Side-chain changes in a minibinder designed against osmotically inducible protein C

The target was bacterial osmotically inducible protein C.

Target sequence: MTSDIPNHQPTHPSMPTRSADATWTGNLPDGSGTMQLESGAYEGAYSFRSRFEDGDGSNPEELIAAAHAGCYSMALSNVLAEAGHDPESVNTTADVTLQMVEGDPTITGIHLTTEASVPGLDADTFDEHAAAAKEGCPVSKALAGTEITLDASLT

Starting minibinder sequence: GYYNEKDLAELAKRLRGMTRDQIFKVFYPVPKDFMADGKALKAEFEQIAKDQGGKATPEQRADYDRRQTALGANYDKVEAIFRQAAREAKKREQ

Here is the predicted structure of the unmutated complex.
């Protein structure tokens, strides 16, 4: 009796894996941590206190907000370009909401506010593209467990 | 952790004049207390469903949802009071 484990070679190209690191030191109220992107483009301190107080430092929620705003802006620009339009700019803010859900702190929603400059494009067609970008954005797909809402307009 | 209107008013009054460190120390256990309350409410609901063959009635689920929503909204009010007090303390420390 013999058993062969099949050799599963990829048959299509794979996208690169991206990474980030975090180190936390201490207990929750007095401790602190750092987060660092693989690229070196960002390194930031964070703490339970900085997630509570406005001010210096960062927090996981705003990094998710940055990722979603960036991904959405790129996705919308691409959708517009594929439809034959030439956007001058796309500016997106993502507001990430953290709530207690059944006793657990939970990211429950993300609200995207987008303003785009697209000469010659009518509002109804723009709205269709903006909605498609929300559905097609990889970060939207990754965060589908949250309620994602969109307010998009032409400038 | 639930704070009625009197509790919220007393909290805001208590925090006036505190330093940022003092406010943070008072705040630190509050999320944990609300987490415990939310988990206790969930356990109560799960026990009701278990006692009825695994399924709560629509009325019981609606009551559970309302109570969880009220608890979350209450936490938001409490947290907002702490954040405002911390902002005011930061201004005094500048």

All structures, and the effects of every sequence change, were inferred computationally rather than measured.

The first step was N4S/K39H. The binder's Asn4 lay in a loop with no steady target contact, while Lys39, in helix 2, packed against the target's Gly103 and formed a salt bridge with Asp104. These swaps yielded a tighter predicted binder, which became the working design. Ser4 made no steady contact either, but His39 kept the packing and hydrogen-bonded to both Asp104 and the Gly103 backbone. That made histidine the likelier contributor, although it was not tested alone.

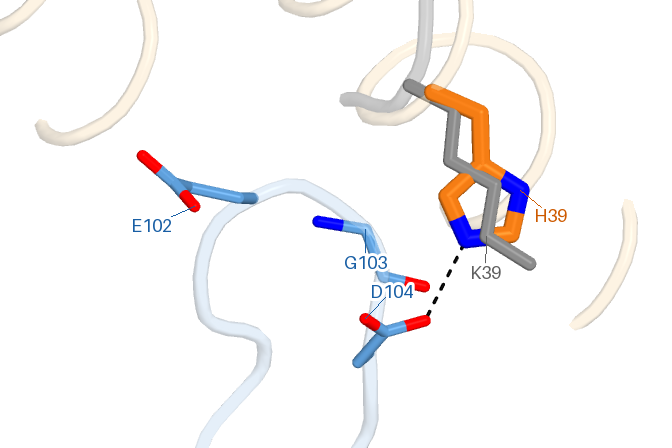
K39H beside the target's Glu102, Gly103 and Asp104, with the old side chain in gray, the new one in orange and target residues in blue. Each close-up shows one of several predicted models, with close polar atoms joined by dashes; the description keeps to bonds found in a majority of the models.

F82Y/R83N altered neighbors in helix 3 that both packed on the target's Phe52. Arg83 also hydrogen-bonded to the target backbone at Arg51 and Phe52 and paired with Asp54. In terms of predicted binding, this was a large setback, and it was dropped. The variant could not be placed reliably on the target. Asparagine lacks arginine's reach and charge, and tyrosine adds a polar hydroxyl, so either swap could have been responsible.

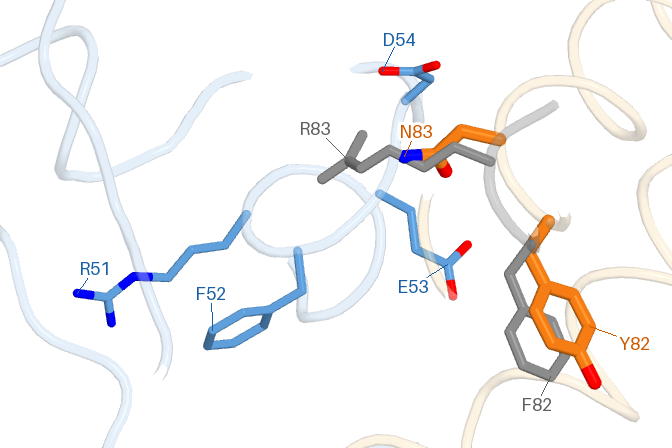
R83N and F82Y with the target's Arg51, Phe52, Glu53 and Asp54.

G38Y/F82V replaced Gly38 in helix 2, which only grazed the target's Glu102 and Gly103, along with Phe82 and its contact with Phe52. According to the structural model, the pair greatly decreased binding, and it was discarded. The binding arrangement was again uncertain. Tyrosine may have crowded the target loop, or valine may have left a gap where the ring had been.

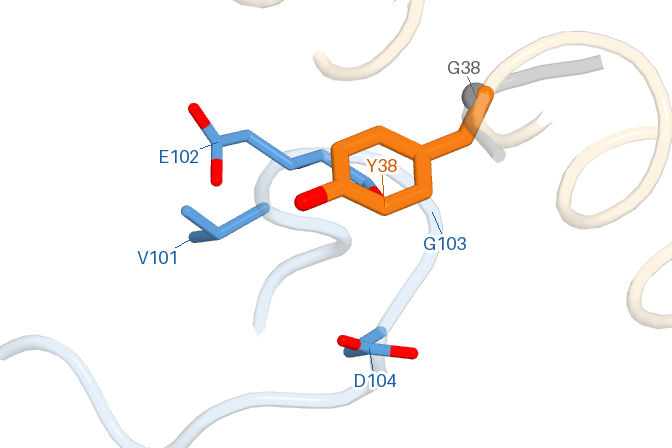
G38Y, laid onto the earlier design's pose, near the target's Val101, Glu102, Gly103 and Asp104.

M35L/F82N combined another replacement of Phe82 with a swap at Met35, which rested on the target's Met100, Gly103 and Pro105 from helix 2. The result was a far looser predicted binder, also set aside. No dependable model of the complex emerged. Three variants lacking Phe82 had now fared alike, suggesting that its ring supported the interface or the binder's fold, though each carried a second swap.

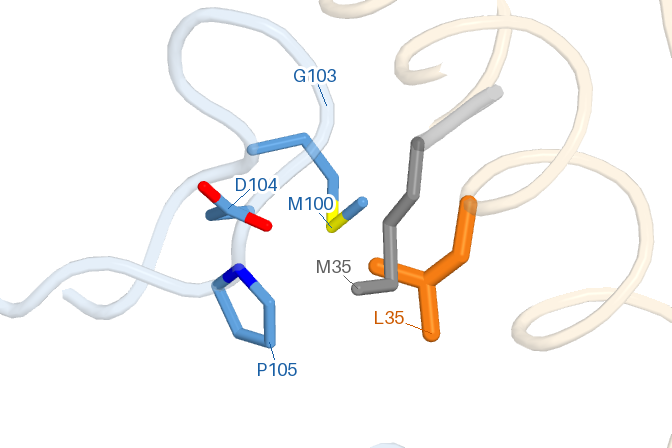
M35L with the target's Met100, Gly103, Asp104 and Pro105.

P31Y changed a helix 2 proline that made only glancing contact with the target's Phe48 and Met100. For predicted binding this was an improvement, and it entered the working design. Tyr31 packed against the target's Phe48, Phe52 and Met100, although the binder lost contacts from Arg20 to Glu53, Met35 to Pro105 and Ala86 to Phe52. The ring may have filled a hydrophobic space, and removing proline may have steadied the helix.

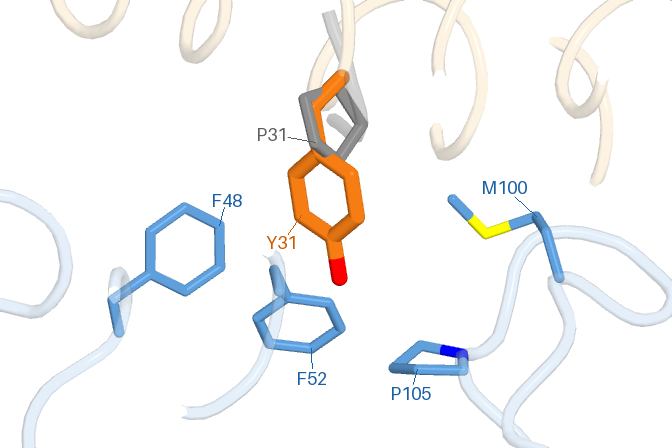
P31Y among the target's Phe48, Phe52, Met100 and Pro105.

Y31T then exchanged that ring, which touched three hydrophobic target residues, for a small polar side chain. In the model, binding was essentially unaffected, and Tyr31 stayed. Thr31 merely brushed the target's Met100, while the binder's Arg20 gained a salt bridge to Asp56. Unless that bridge compensated for the lost packing, the earlier gain probably owed more to removing proline than to adding a ring.

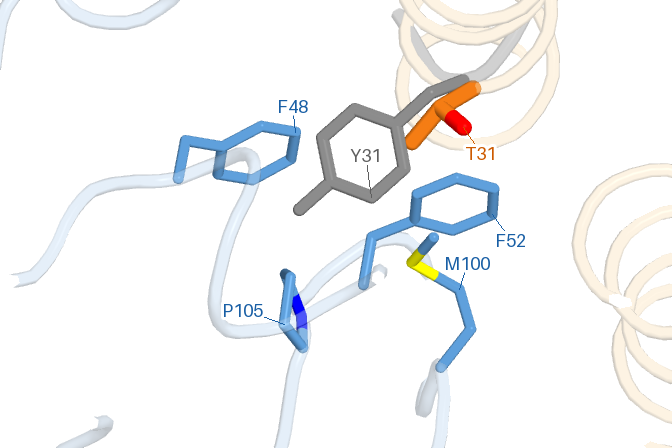
Y31T with the target's Phe48, Phe52, Met100 and Pro105.

K42M replaced a helix 2 lysine that both lay against the target's Glu102 and formed a salt bridge with it. The swap yielded a binder predicted to be about equivalent to the working design and was not adopted. Met42 preserved the packing without the charge. The salt bridge therefore seemed to add little, as is common for ion pairs exposed to water.

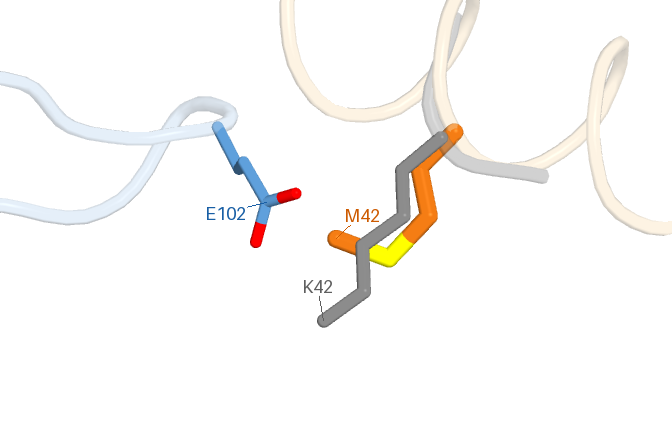
K42M next to the target's Glu102.

K42Y/Y75F changed the same lysine together with Tyr75, which packed on the target's Met100 from helix 3. Predicted binding took a step backward, and neither swap was kept. Phe75 still met Met100, but Tyr42 scarcely reached Glu102. Since methionine had been tolerated at position 42, lost charge was an unlikely explanation. A poorly fitting ring there, or the missing hydroxyl at position 75, was more plausible.

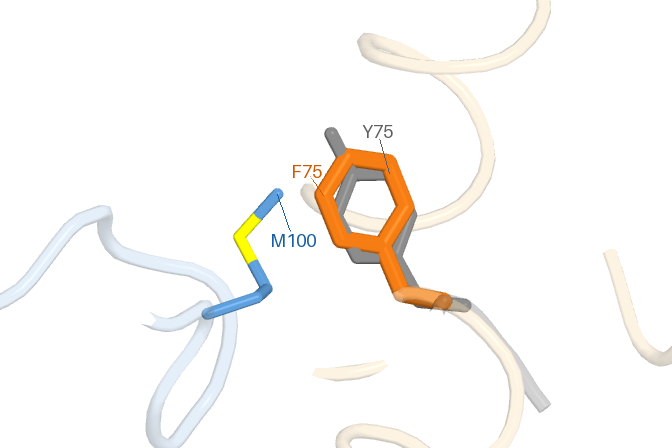
Y75F against the target's Met100.

Y28H/E79D involved Tyr28 in helix 2, which covered the target's Pro29 and Phe48, and Glu79 in helix 3, which lightly touched Phe52. The model indicated decreased binding, so the working design stood. His28 retained both contacts, Asp79 had no steady partner, and the binder's Arg20 and Lys90 gained salt bridges to the target's Asp56. Histidine may have been too polar for this patch, or aspartate too short and less suited to a helix.

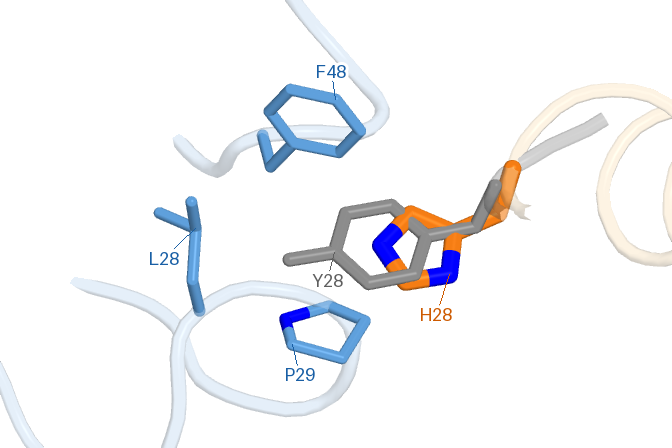
Y28H with the target's Leu28, Pro29 and Phe48.

Y28M revisited the tyrosine over the target's Pro29 and Phe48, this time alone. It gave a binder of roughly equal predicted strength, and Tyr28 was retained. Met28 held both contacts, the same two bridges to Asp56 appeared, and the binder's Met35 lost touch with Gly103. Hydrophobic coverage apparently sufficed here without an aromatic ring.

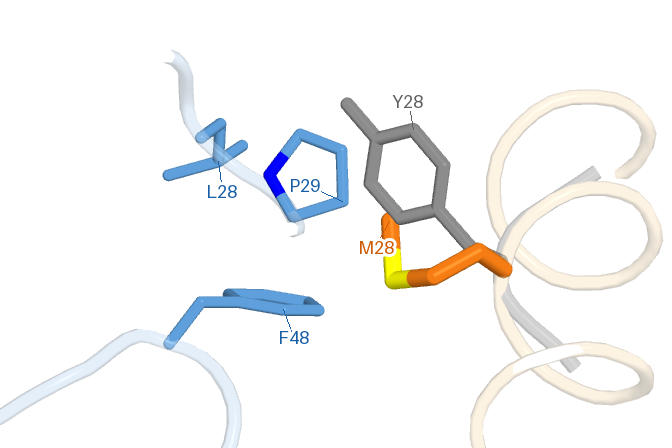
Y28M with the target's Leu28, Pro29 and Phe48.

F24V shortened a helix 2 residue that packed on the target's Pro29, Phe48 and Arg49. In terms of predicted binding, it was neither a gain nor a loss and was not carried forward. Val24 lay against the target's Arg49 and Phe52, while the binder's Arg20 formed salt bridges with Glu53 and Asp56. A smaller nonpolar side chain seemed acceptable, perhaps because the surrounding contacts could adjust.

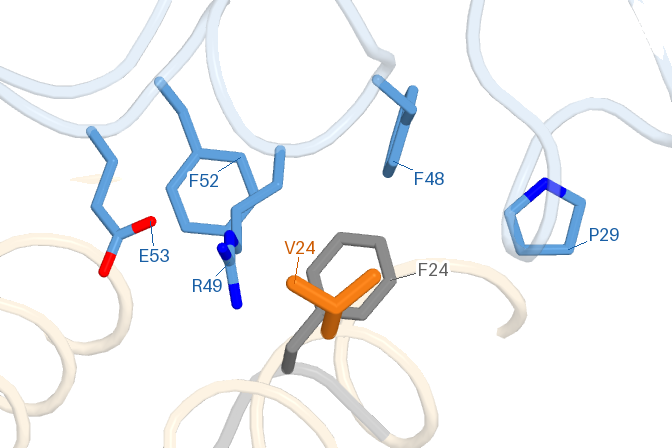
F24V with the target's Pro29, Phe48, Arg49, Phe52 and Glu53.

R20T/A86L changed two marginal residues, Arg20 in helix 2, then just within reach of the target's Arg49, and Ala86 in helix 3, which skimmed Glu53. According to the model, binding increased, and both swaps joined the working design. Thr20 made no steady contact, Leu86 packed on the target's Phe52, and Lys90 gained a salt bridge to Asp56. The binder's Phe24 left Pro29 and Phe48, and its Lys42 stopped packing on Glu102. Better burial of Phe52 and relief of repulsion from Arg49 were both possible causes.

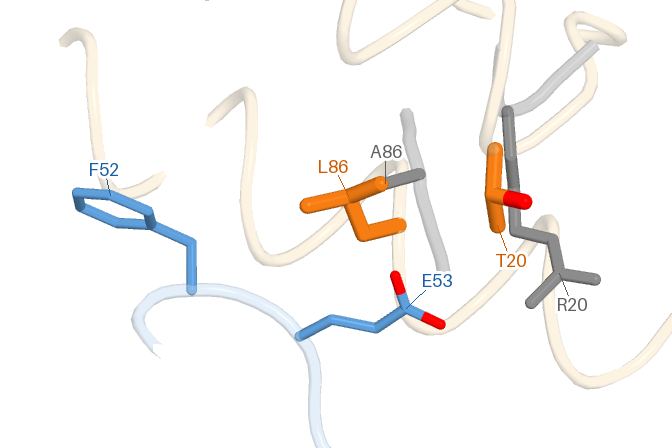
A86L and R20T, shown with the target's Phe52 and Glu53.

D21N/E79D altered Asp21 in helix 2, which formed a salt bridge with the target's Arg49, and Glu79, which by now packed on Phe52. The pair yielded a much looser predicted binder and was rejected. Asn21 offered Arg49 only a hydrogen bond, and Asp79 sat near the like charge of the target's Glu53. The binder's Phe24 and Phe27 both came off Phe52, gaining contacts with Phe48 and Glu53 respectively. Weaker charge pairing and the uncovering of Phe52 may both have mattered, but the swaps could not be separated.

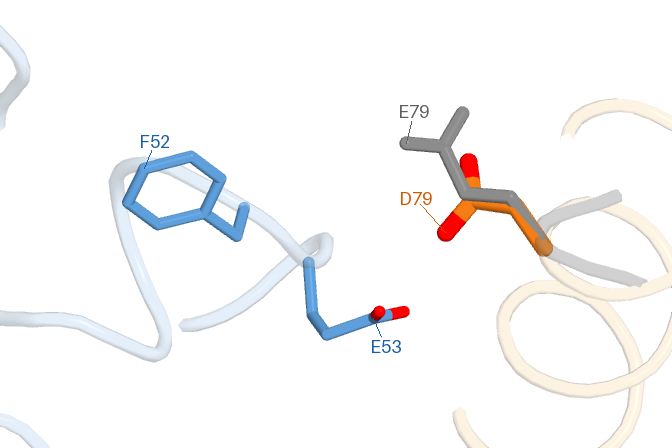
E79D near the target's Phe52 and Glu53.

F24Y/M35L replaced Phe24, now against the target's Arg49, Phe52 and Glu53, and Met35, against Met100 and Gly103. Predicted binding fell behind that of the working design, which was left unchanged. Tyr24 hydrogen-bonded to the target's Glu53 and the Arg49 backbone, and Lys90 also paired with Glu53. However, neither Tyr24 nor Tyr31 packed on Phe52, and Leu35 kept only Met100. The new polar contacts apparently did not repay the lost packing.

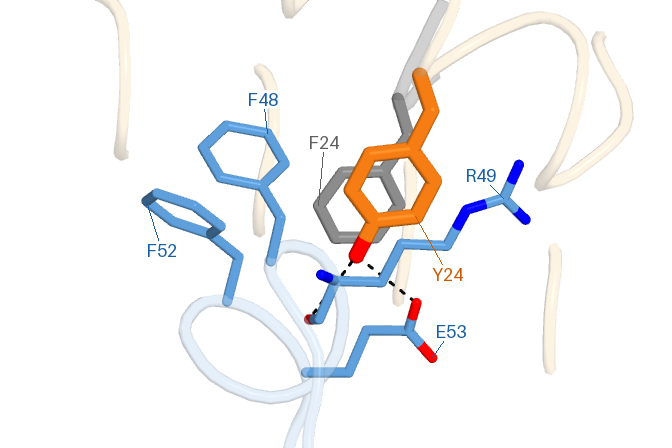
F24Y with the target's Phe48, Arg49, Phe52 and Glu53.

Q68K/R83F changed two helix 3 residues, Gln68, which lay against the target's Glu102, and Arg83, which formed a salt bridge with Asp54. The model showed decreased binding, and the pair was not kept. Lys68 added a salt bridge to Glu102, and Phe83 packed on Phe52 while the binder's Glu79 lost that contact. Phenylalanine may thus have only traded one Phe52 contact for another at the cost of the Asp54 bridge, with the new charge at Glu102 unable to compensate.

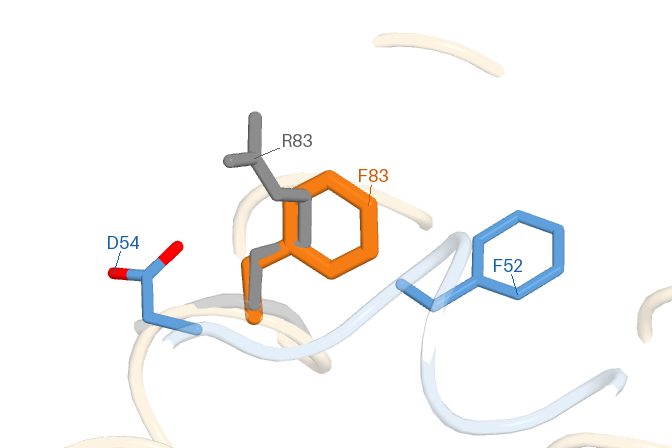
R83F with the target's Phe52 and Asp54.

K32L/L41A/D76A involved Lys32 and Leu41 in helix 2, neither in steady contact with the target, and Asp76 in helix 3, which grazed the target's Gln99. Together they yielded a tighter predicted binder and became part of the working design. None of the new side chains steadily touched the target, so the contacts did not explain the gain. An effect on the binder's own helices was possible, since alanine favors them more than aspartate does.

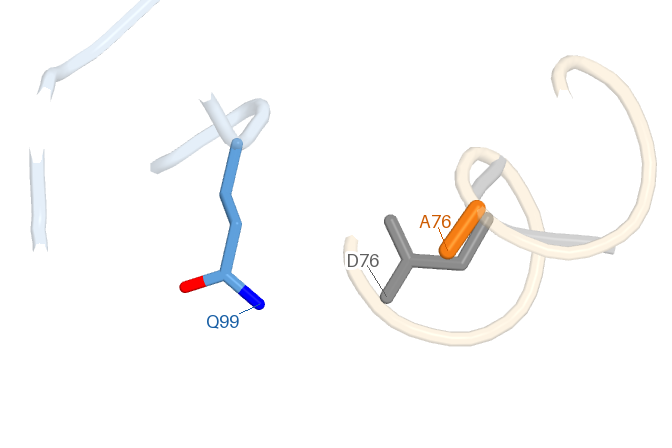
D76A near the target's Gln99.

Y31V/Y64W replaced Tyr31, packed on the target's Phe48, Phe52 and Met100, and Tyr64 in helix 3, which packed on Glu102 and hydrogen-bonded to it. In terms of predicted binding, this was a large step backward and was discarded. Val31 only brushed Phe48 and Met100. Trp64 kept the packing but lost the hydrogen bond, although the binder's Lys42 and Gln68 gained contacts with Glu102 and Phe24 regained Phe48. Because similarly sized threonine had been tolerated at position 31, tryptophan was the stronger suspect, though that comparison came from an earlier design.

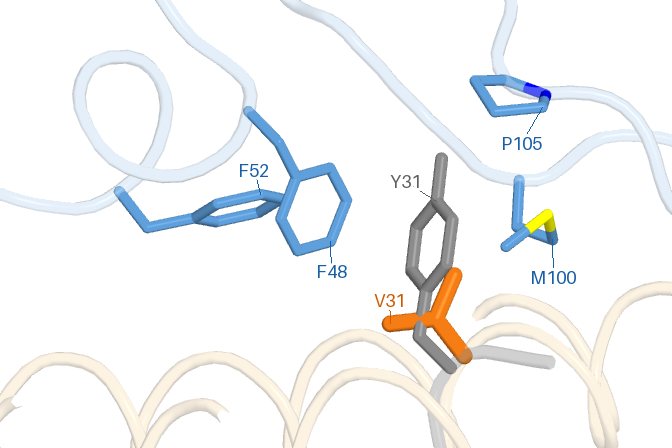
Y31V with the target's Phe48, Phe52, Met100 and Pro105.

The best design overall therefore carried N4S/R20T/P31Y/K32L/K39H/L41A/D76A/A86L. It was predicted to bind far better than the starting design, with a confidently modelled interface.

Final sequence: GYYSEKDLAELAKRLRGMTTDQIFKVFYPVYLDFMADGHAAKAEFEQIAKDQGGKATPEQRADYDRRQTALGANYAKVEAIFRQALREAKKREQ

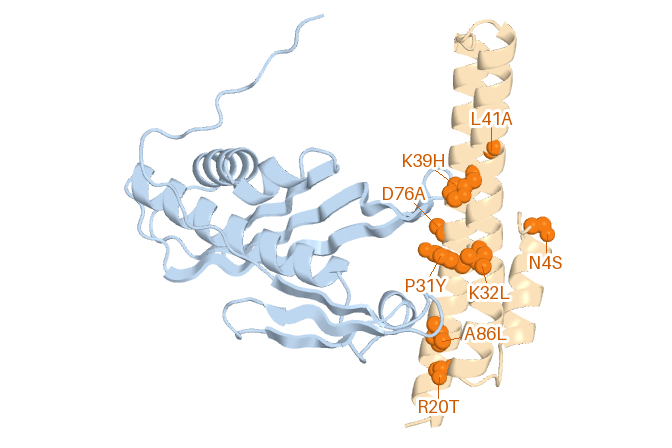
The final complex, with the target in pale blue, the binder in pale orange and side chains that differ from the start as orange spheres.

The predictions favored a binder that covered the target's Phe48, Phe52 and Met100 with hydrophobic side chains from helices 2 and 3. Phe52 was central, enclosed by the binder's Phe24, Phe27, Tyr31 and Leu86 along with Glu79 and Arg83. The binder's Tyr28 covered Pro29 and Phe48, while Met35 and Tyr75 met Met100. Rings were not required everywhere, since valine at position 24, methionine at 28 and threonine at 31 were each tolerated.

Around this core, the favored design placed an acid at position 21 opposite the target's Arg49, basic residues at 83, 87 and 90 facing Asp54 and Asp56, histidine at 39 by Gly103 and Asp104, and a hydrogen-bonding tyrosine at 64 against Glu102. The charge at position 42 appeared dispensable.

The predictions argued against proline at position 31. More tentatively, because the evidence came from combined swaps, they disfavored replacing the binder's Phe82 or Arg83, shortening Glu79 or Met35, neutralizing Asp21, enlarging Tyr64, or giving up packing on the target's Phe52 in exchange for extra polar contacts.